Biochemist: The target is a BrnT family toxin from Eubacteriales.

Its sequence: MLFEWDDNKEKINIVKHGIDFSTAAHVFQDENRIEFFDEVHSEYEDRYITIGQINGIAIIVMVVYTERENAIRIISARKATNQERRMYYDCP

The starting nanobody, numbered sequentially along the chain: QVQLQESGGGLVQAGGSLRLSCAKSGRSSSKYFMGWFRQAPGKEREFVAAIGASFDSTNYADSVKGRFTILRDKGMNTAYLQMNSLEPEDTAVYYCAAGRGTFRRESYYDFWGQGTQVTVSS

Predicted complex (target, then binder):
């Protein structure tokens, strides 16, 4: 699985959310991650959201991405909200 | 608006294999992710597997991990459930579902097929 991103967007993401994209990419190793369509931001290209755990760090992250021919392009990443963590753990 | 049609159910001996297919059609069907649920007689319907858009974006129930594989075509219009090492406990009606993501809870799935019977004889 290959990853790509815009370096300037990564810098903005670090300032805003404290997460770099190389760290966020590890969410794709979580076999229990959930994925859904980002309907709000899919006007010009299909965007997806995944919510998952990063191994070795006890945090759940939310990652926005799109597919390219041979790579996953990471657009943004942040810690999951309480509601998003509940979705991940399949809790009411 | 989304229509789902399952196929491939039937009778199979324990230890055998079976492959289910589900075709998704209708307006905006590319926005919906596909999953499989099953219901054995006298039991509640339970999650089996779901597949997303990215590489290896799959969820499996613990009871089927390592035996079942969910697959999709490139266009996300057909999902497959490859069932290997089948056991009598896998006997159920299998339902294809289309929903908002690769969730385990059926409340996230808006559209359902009619179901296909899978019977595993001992």
């Amino acid at each position: 699985m290959l990853f790509e991103w815009d370096d300037n967007k990564e810098k903005i993401n670090i300032v805003k959310h404290g997460i770099d994209f190389s760290t966020a990419a590890h969410v794709f190793q979580d076999e229990n991650r959930i994925e859904f369509f980002d309907e709000v931001h899919s006007e010009y290209e299909d965007r997806y959201i995944t919510i998952g755990q990063i191994n070795g760090i006890a945090i759940i992250v939310m990652v926005v991405y799109t597919e390219r021919e041979n790579a996953i392009r990471i657009i943004s990443a942040r810690k999951a909200t309480n509601q998003e963590r509940r979705m991940y753990y399949d809790c009411p | 608006q989304v229509q789902l049609q399952e196929s491939g159910g039937g009778l199979v001996q324990a230890g055998g294999s079976l492959r289910l297919s589900c075709a998704k059609s209708g307006r905006s069907s590319s926005k919906y992710f596909m999953g499989w649920f099953r219901q054995a007689p006298g039991k509640e319907r339970e999650f089996v597997a779901a597949i997303g858009a990215s590489f290896d974006s799959t969820n499996y129930a613990d009871s089927v991990k390592g035996r079942f594989t969910i697959l999709r075509d490139k266009g996300m219009n057909t999902a497959y459930l490859q069932m290997n090492s089948l056991e009598p406990e896998d006997t159920a009606v299998y339902y294809c579902a289309a929903g908002r993501g690769t969730f385990r809870r059926e409340s996230y799935y808006d559209f359902w097929g009619q179901g296909t019977q899978v019977t595993v004889s001992s």

Structural biologist: All structures and binding outcomes here are computed, not measured.

Biochemist: What does F103H, in the binder's CDR3, do?

Structural biologist: Predicted affinity rises, and this becomes the reference. Phe103 packs against target Ile34, Phe36 and Met87. Histidine gives up Phe36 but keeps Ile34, reaches Asp90 and hydrogen-bonds to the Met87 backbone, so a polar ring seems to suit this spot. Binder Arg105 also gains target Cys91 and Pro92, and binder Tyr108 gains Met87.

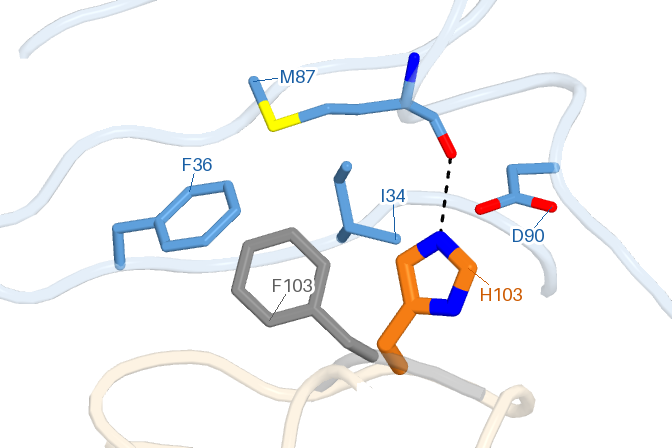
F103H, with the old side chain gray, the new one orange, and target Ile34, Phe36, Met87 and Asp90 blue. Throughout, dashed lines are the polar contacts of just the one model drawn; the text follows the consensus of the predictions, so the two can differ.

Biochemist: And Y108Q, further along CDR3?

Structural biologist: It is expected to hurt badly. Tyr108 rests on target Met87 and hydrogen-bonds to Asp90. With glutamine, the binder has no reliable predicted placement.

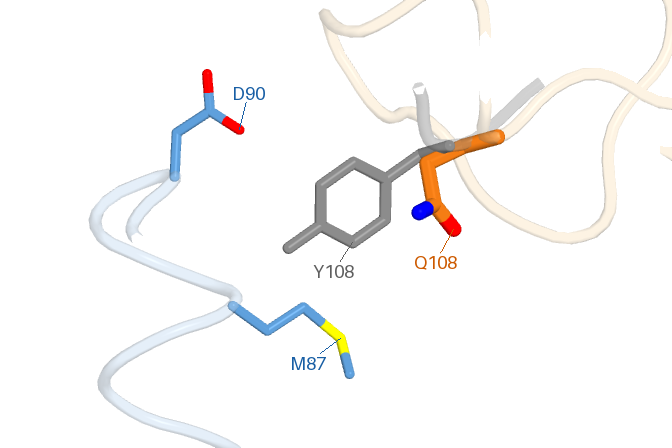
Y108Q beside target Met87 and Asp90.

Biochemist: What about D56T in CDR2?

Structural biologist: The binder is less likely to bind, by the model. Asp56 touches target Met1, whereas threonine touches Ile72. Binder Ser57 gains a hydrogen bond to target Arg33, but CDR3 loses contacts with Asp90, Cys91 and Pro92, suggesting a shift that reaches across the interface.

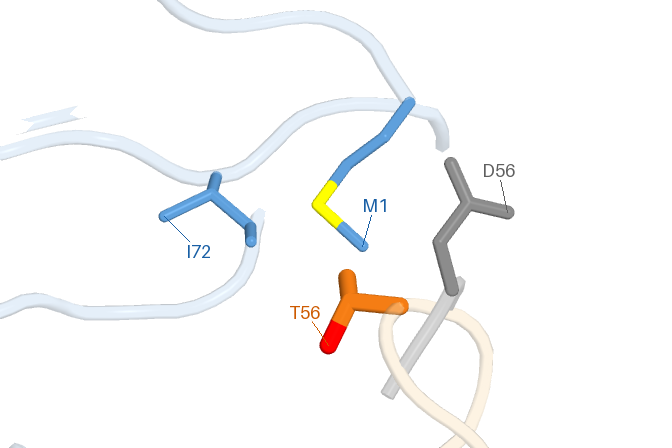
D56T with target Met1 and Ile72, the old binder overlaid on the new pose.

Biochemist: The next round is G101P, in CDR3.

Structural biologist: Predicted affinity rises sharply, so the reference now carries F103H and G101P. Glycine only grazes target Glu35 and Phe36, while proline sits against Phe36 and may stiffen the loop. Binder Arg100 loses a backbone hydrogen bond to target Phe37, but binder Lys31 gains packing on Glu39, and binder Asn59 bonds to Asn32.

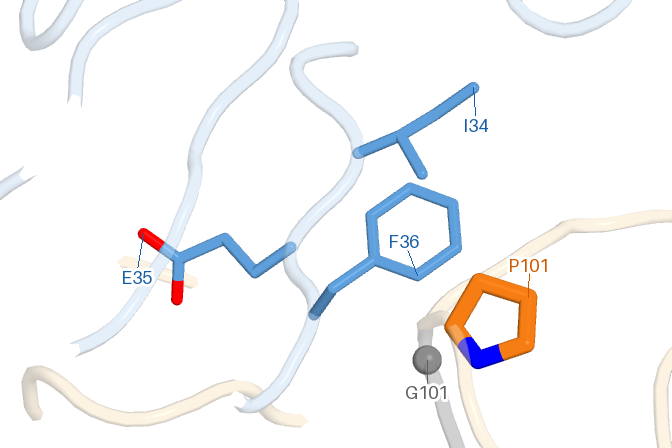
G101P near target Ile34, Glu35 and Phe36.

Biochemist: How does Y108E fare?

Structural biologist: Predicted affinity falls steeply, and no convincing pose emerges. Tyr108 now lies against both target Met87 and Asp90, bonding to the latter. Glutamate would remove the ring and could repel that aspartate.

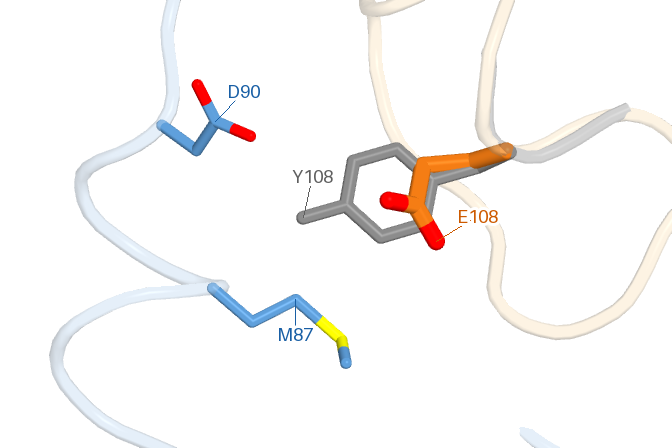
Y108E overlaid on the earlier design's pose, with target Met87 and Asp90.

Biochemist: And P101H?

Structural biologist: That mutation is expected to hurt. Histidine adds target Ile34 and Met87 to proline's Phe36 contact, but binder Phe33 loses target Phe37. Proline's compact, rigid shape may matter more than extra reach.

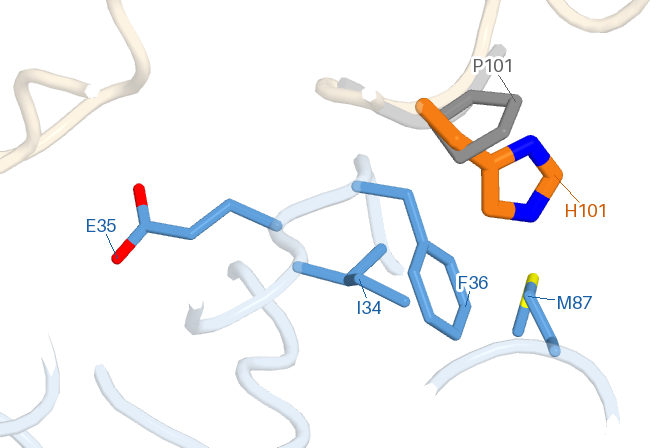
P101H among target Ile34, Glu35, Phe36 and Met87.

Biochemist: What happens with S57T, in CDR2?

Structural biologist: By the model, binding becomes far less likely. Ser57 hydrogen-bonds to target Glu35, whereas threonine leans on Arg33 instead, and binder Asn59 loses its bond to Asn32. The added methyl probably keeps the hydroxyl from lining up with the glutamate.

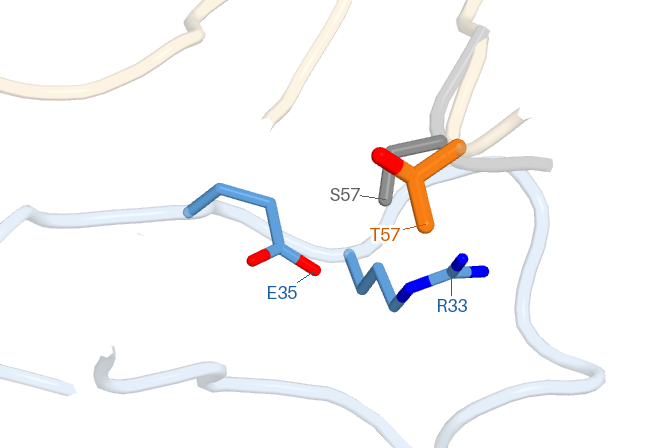
S57T beside target Arg33 and Glu35.

Biochemist: What of T102F in CDR3?

Structural biologist: Predicted affinity falls a long way. Thr102 bonds to the backbone of target Glu35 through both its own backbone and its hydroxyl. Phenylalanine keeps the backbone bond and packs against Ile34 and Glu35, which apparently cannot replace the hydroxyl. Binder Phe33 also loses target Phe37, and binder Asn59 loses Asn32.

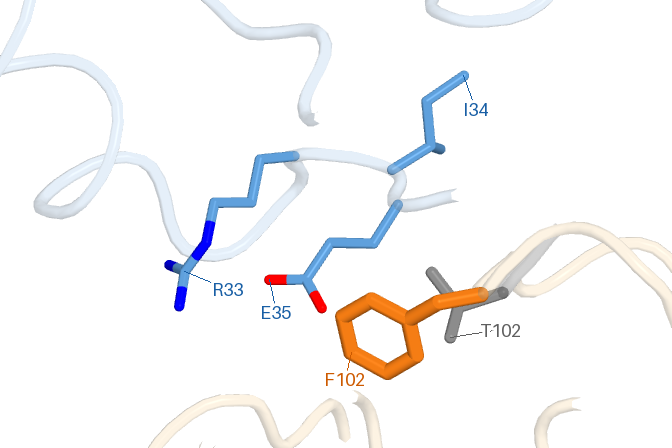
T102F with target Arg33, Ile34 and Glu35.

Biochemist: And Y108D?

Structural biologist: It is expected to hurt severely, and the model cannot settle on a pose. Aspartate lacks tyrosine's ring for target Met87 and would likewise bring negative charge near Asp90.

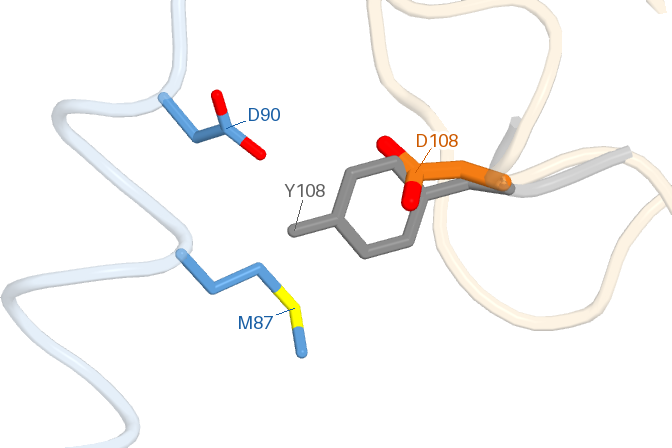
Y108D overlaid on the earlier design's pose, with target Met87 and Asp90.

Biochemist: What does Y108L do?

Structural biologist: The binder is much less likely to bind, by the model. Leucine touches target Cys91 instead of Met87 and Asp90. Binder Phe33, Asn59 and Arg104 lose target Phe37, Asn32 and Pro92, respectively. Hydrophobicity alone seems insufficient here.

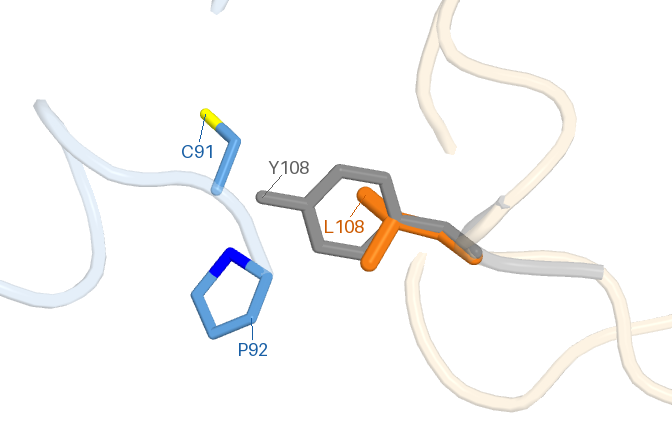
Y108L with target Cys91 and Pro92, the old binder overlaid on the new pose.

Biochemist: And Y108F?

Structural biologist: Predicted affinity falls, though less than with leucine. The ring stays on target Met87, but the packing and hydrogen bond with Asp90 disappear. Only the hydroxyl is removed, so it appears to contribute.

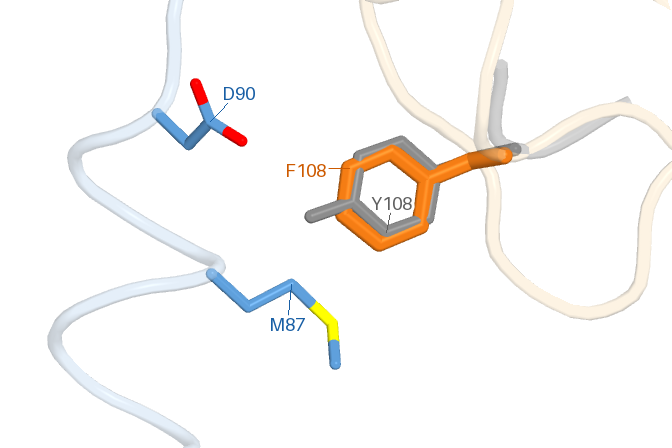
Y108F next to target Met87 and Asp90.

Biochemist: How about Y108W?

Structural biologist: This too is expected to hurt. Tryptophan keeps the target Met87 contact and a hydrogen bond to Asp90, but no longer packs against that aspartate. Its larger ring may fit less neatly.

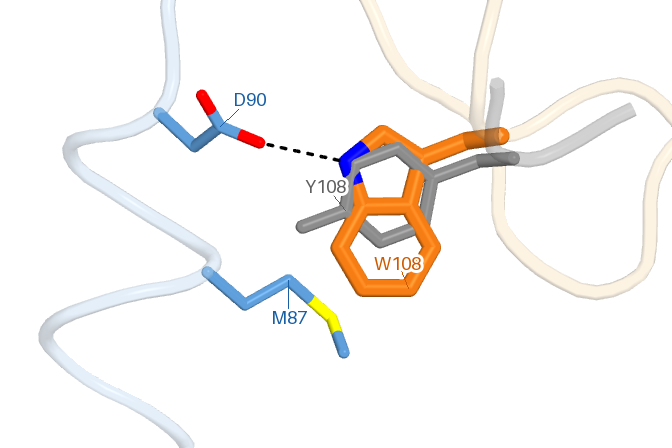
Y108W alongside target Met87 and Asp90.

Biochemist: What does the model make of Y108R?

Structural biologist: Binding is far less likely, with no dependable pose. Arginine could in principle pair with target Asp90, yet every nonaromatic replacement tried does much worse than tyrosine, suggesting that the ring matters more than charge.

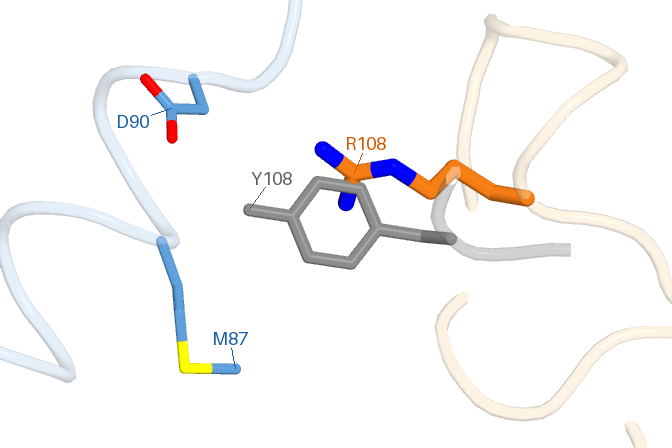
Y108R overlaid on the earlier design's pose, with target Met87 and Asp90.

Biochemist: The next mutation is G52Q, in CDR2.

Structural biologist: Predicted affinity falls sharply. Gly52 only brushes target Glu35, while glutamine presses against Glu35 and Arg33 and bonds to the Arg33 backbone. Binder Ser54 picks up target Phe28 and Glu35, but binder Phe33 and Ser57 both lose Glu35. The added bulk probably disrupts the arrangement around that glutamate.

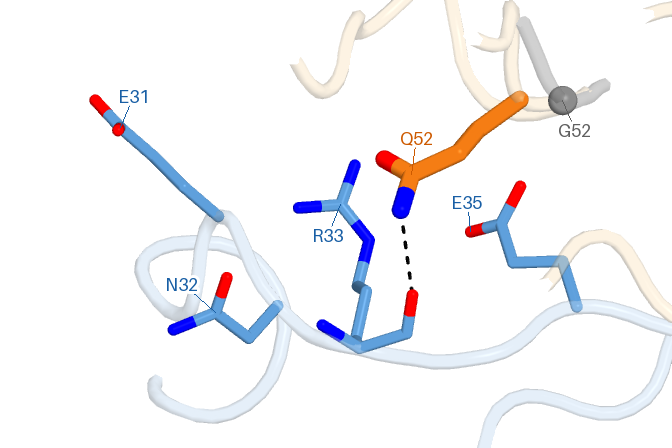
G52Q near target Glu31, Asn32, Arg33 and Glu35.

Biochemist: And S54I, in the same loop?

Structural biologist: The model rates it less likely to bind. Ser54 hydrogen-bonds through its backbone to target Glu67. Isoleucine trades that for packing on Met1, Glu67 and Ile72, and binder Phe33 loses target Phe37. The lost contacts seem to outweigh the new ones.

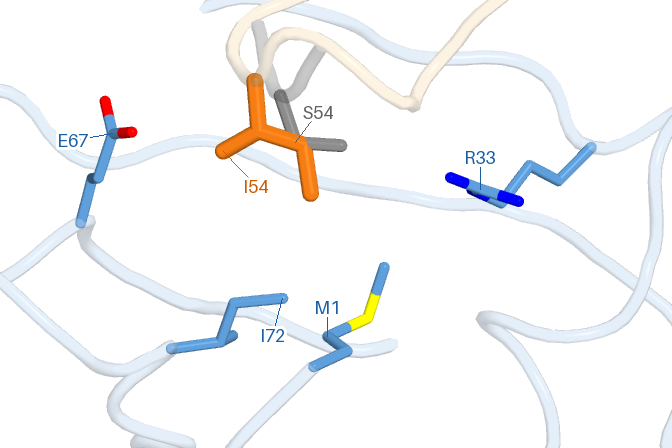
S54I among target Met1, Arg33, Glu67 and Ile72.

Biochemist: What about R104S in CDR3?

Structural biologist: Predicted affinity is essentially unchanged, and the reference stays. Serine touches target Pro92 as arginine does, so the long charged side chain looks dispensable. Binder Ser54 gains contacts with target Phe28 and Glu35, perhaps offsetting the bonds that binder Asn59 loses to Glu31 and Asn32, and framework Lys65's lost salt bridge to Glu31.

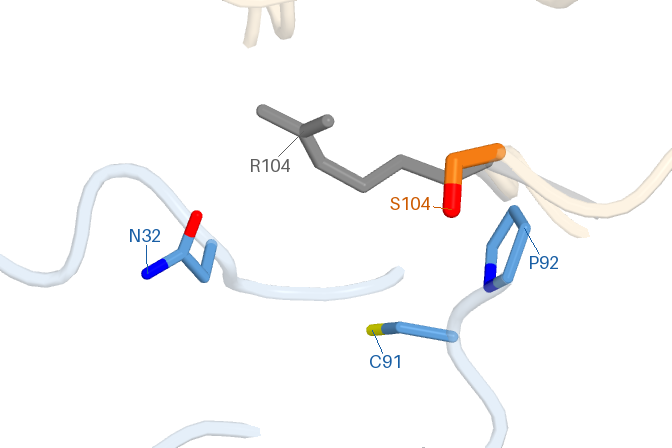
R104S with target Asn32, Cys91 and Pro92.

Biochemist: And T102R?

Structural biologist: It is expected to hurt. Arginine keeps the backbone pairing with target Glu35, adds a salt bridge to it and bonds to the Arg33 backbone, but sits near Arg33's positive charge. Binder Ala53 loses its bond to Glu35. As with phenylalanine, threonine's hydroxyl bond is gone, which may explain both declines.

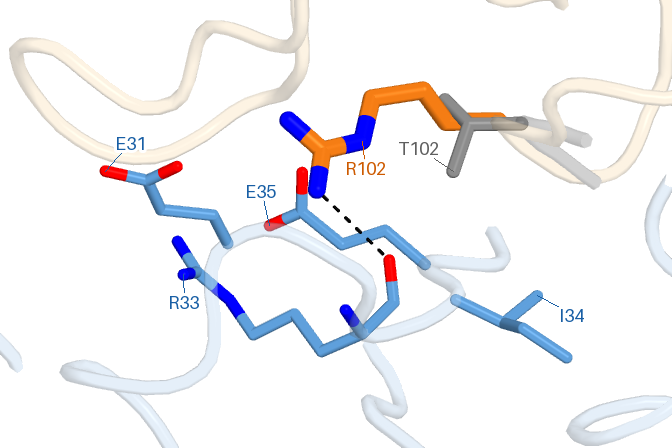
T102R near target Glu31, Arg33, Ile34 and Glu35.

Biochemist: Which design comes out best overall?

Structural biologist: The one carrying F103H and G101P. By the model it is far more likely to bind than the starting nanobody, though confidence in its interface is only moderate.

Its sequence: QVQLQESGGGLVQAGGSLRLSCAKSGRSSSKYFMGWFRQAPGKEREFVAAIGASFDSTNYADSVKGRFTILRDKGMNTAYLQMNSLEPEDTAVYYCAAGRPTHRRESYYDFWGQGTQVTVSS

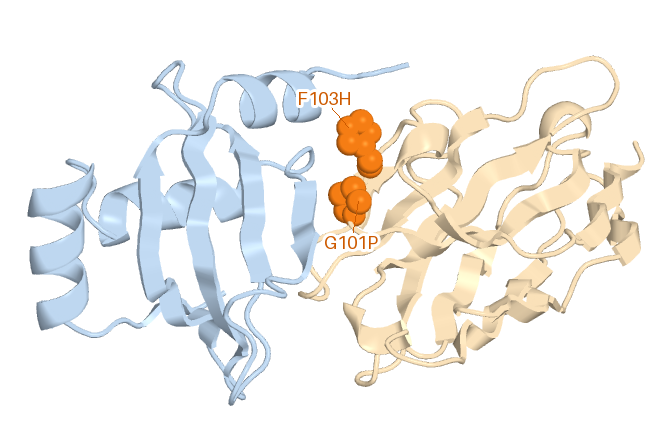
The final complex, target pale blue and binder pale orange, with side chains that differ from the start as orange spheres.

Biochemist: So what does this target want from a binder?

Structural biologist: The predictions favor a close fit along the target strand from Ile34 to Phe37. Its Glu35 takes hydrogen bonds from binder Ala53, Ser57 and Thr102, while binder Phe33 covers Glu35, Phe36, Phe37 and Tyr48. They favor small hydroxyl side chains at binder 57 and 102, specifically serine and threonine, with glycine at 52 and a compact proline at 101 against target Phe36. Ser54 and Asp56 also beat the replacements tried.

At target Met87 and Asp90, they favor rings that can both pack and hydrogen-bond: histidine at binder 103 and tyrosine at 108, with binder Arg105 forming a salt bridge to Asp90. Binder position 104 tolerates serine. The changes to avoid, by the model, are nonaromatic residues at 108, added bulk around target Glu35, and trading established hydrogen bonds for hydrophobic contact.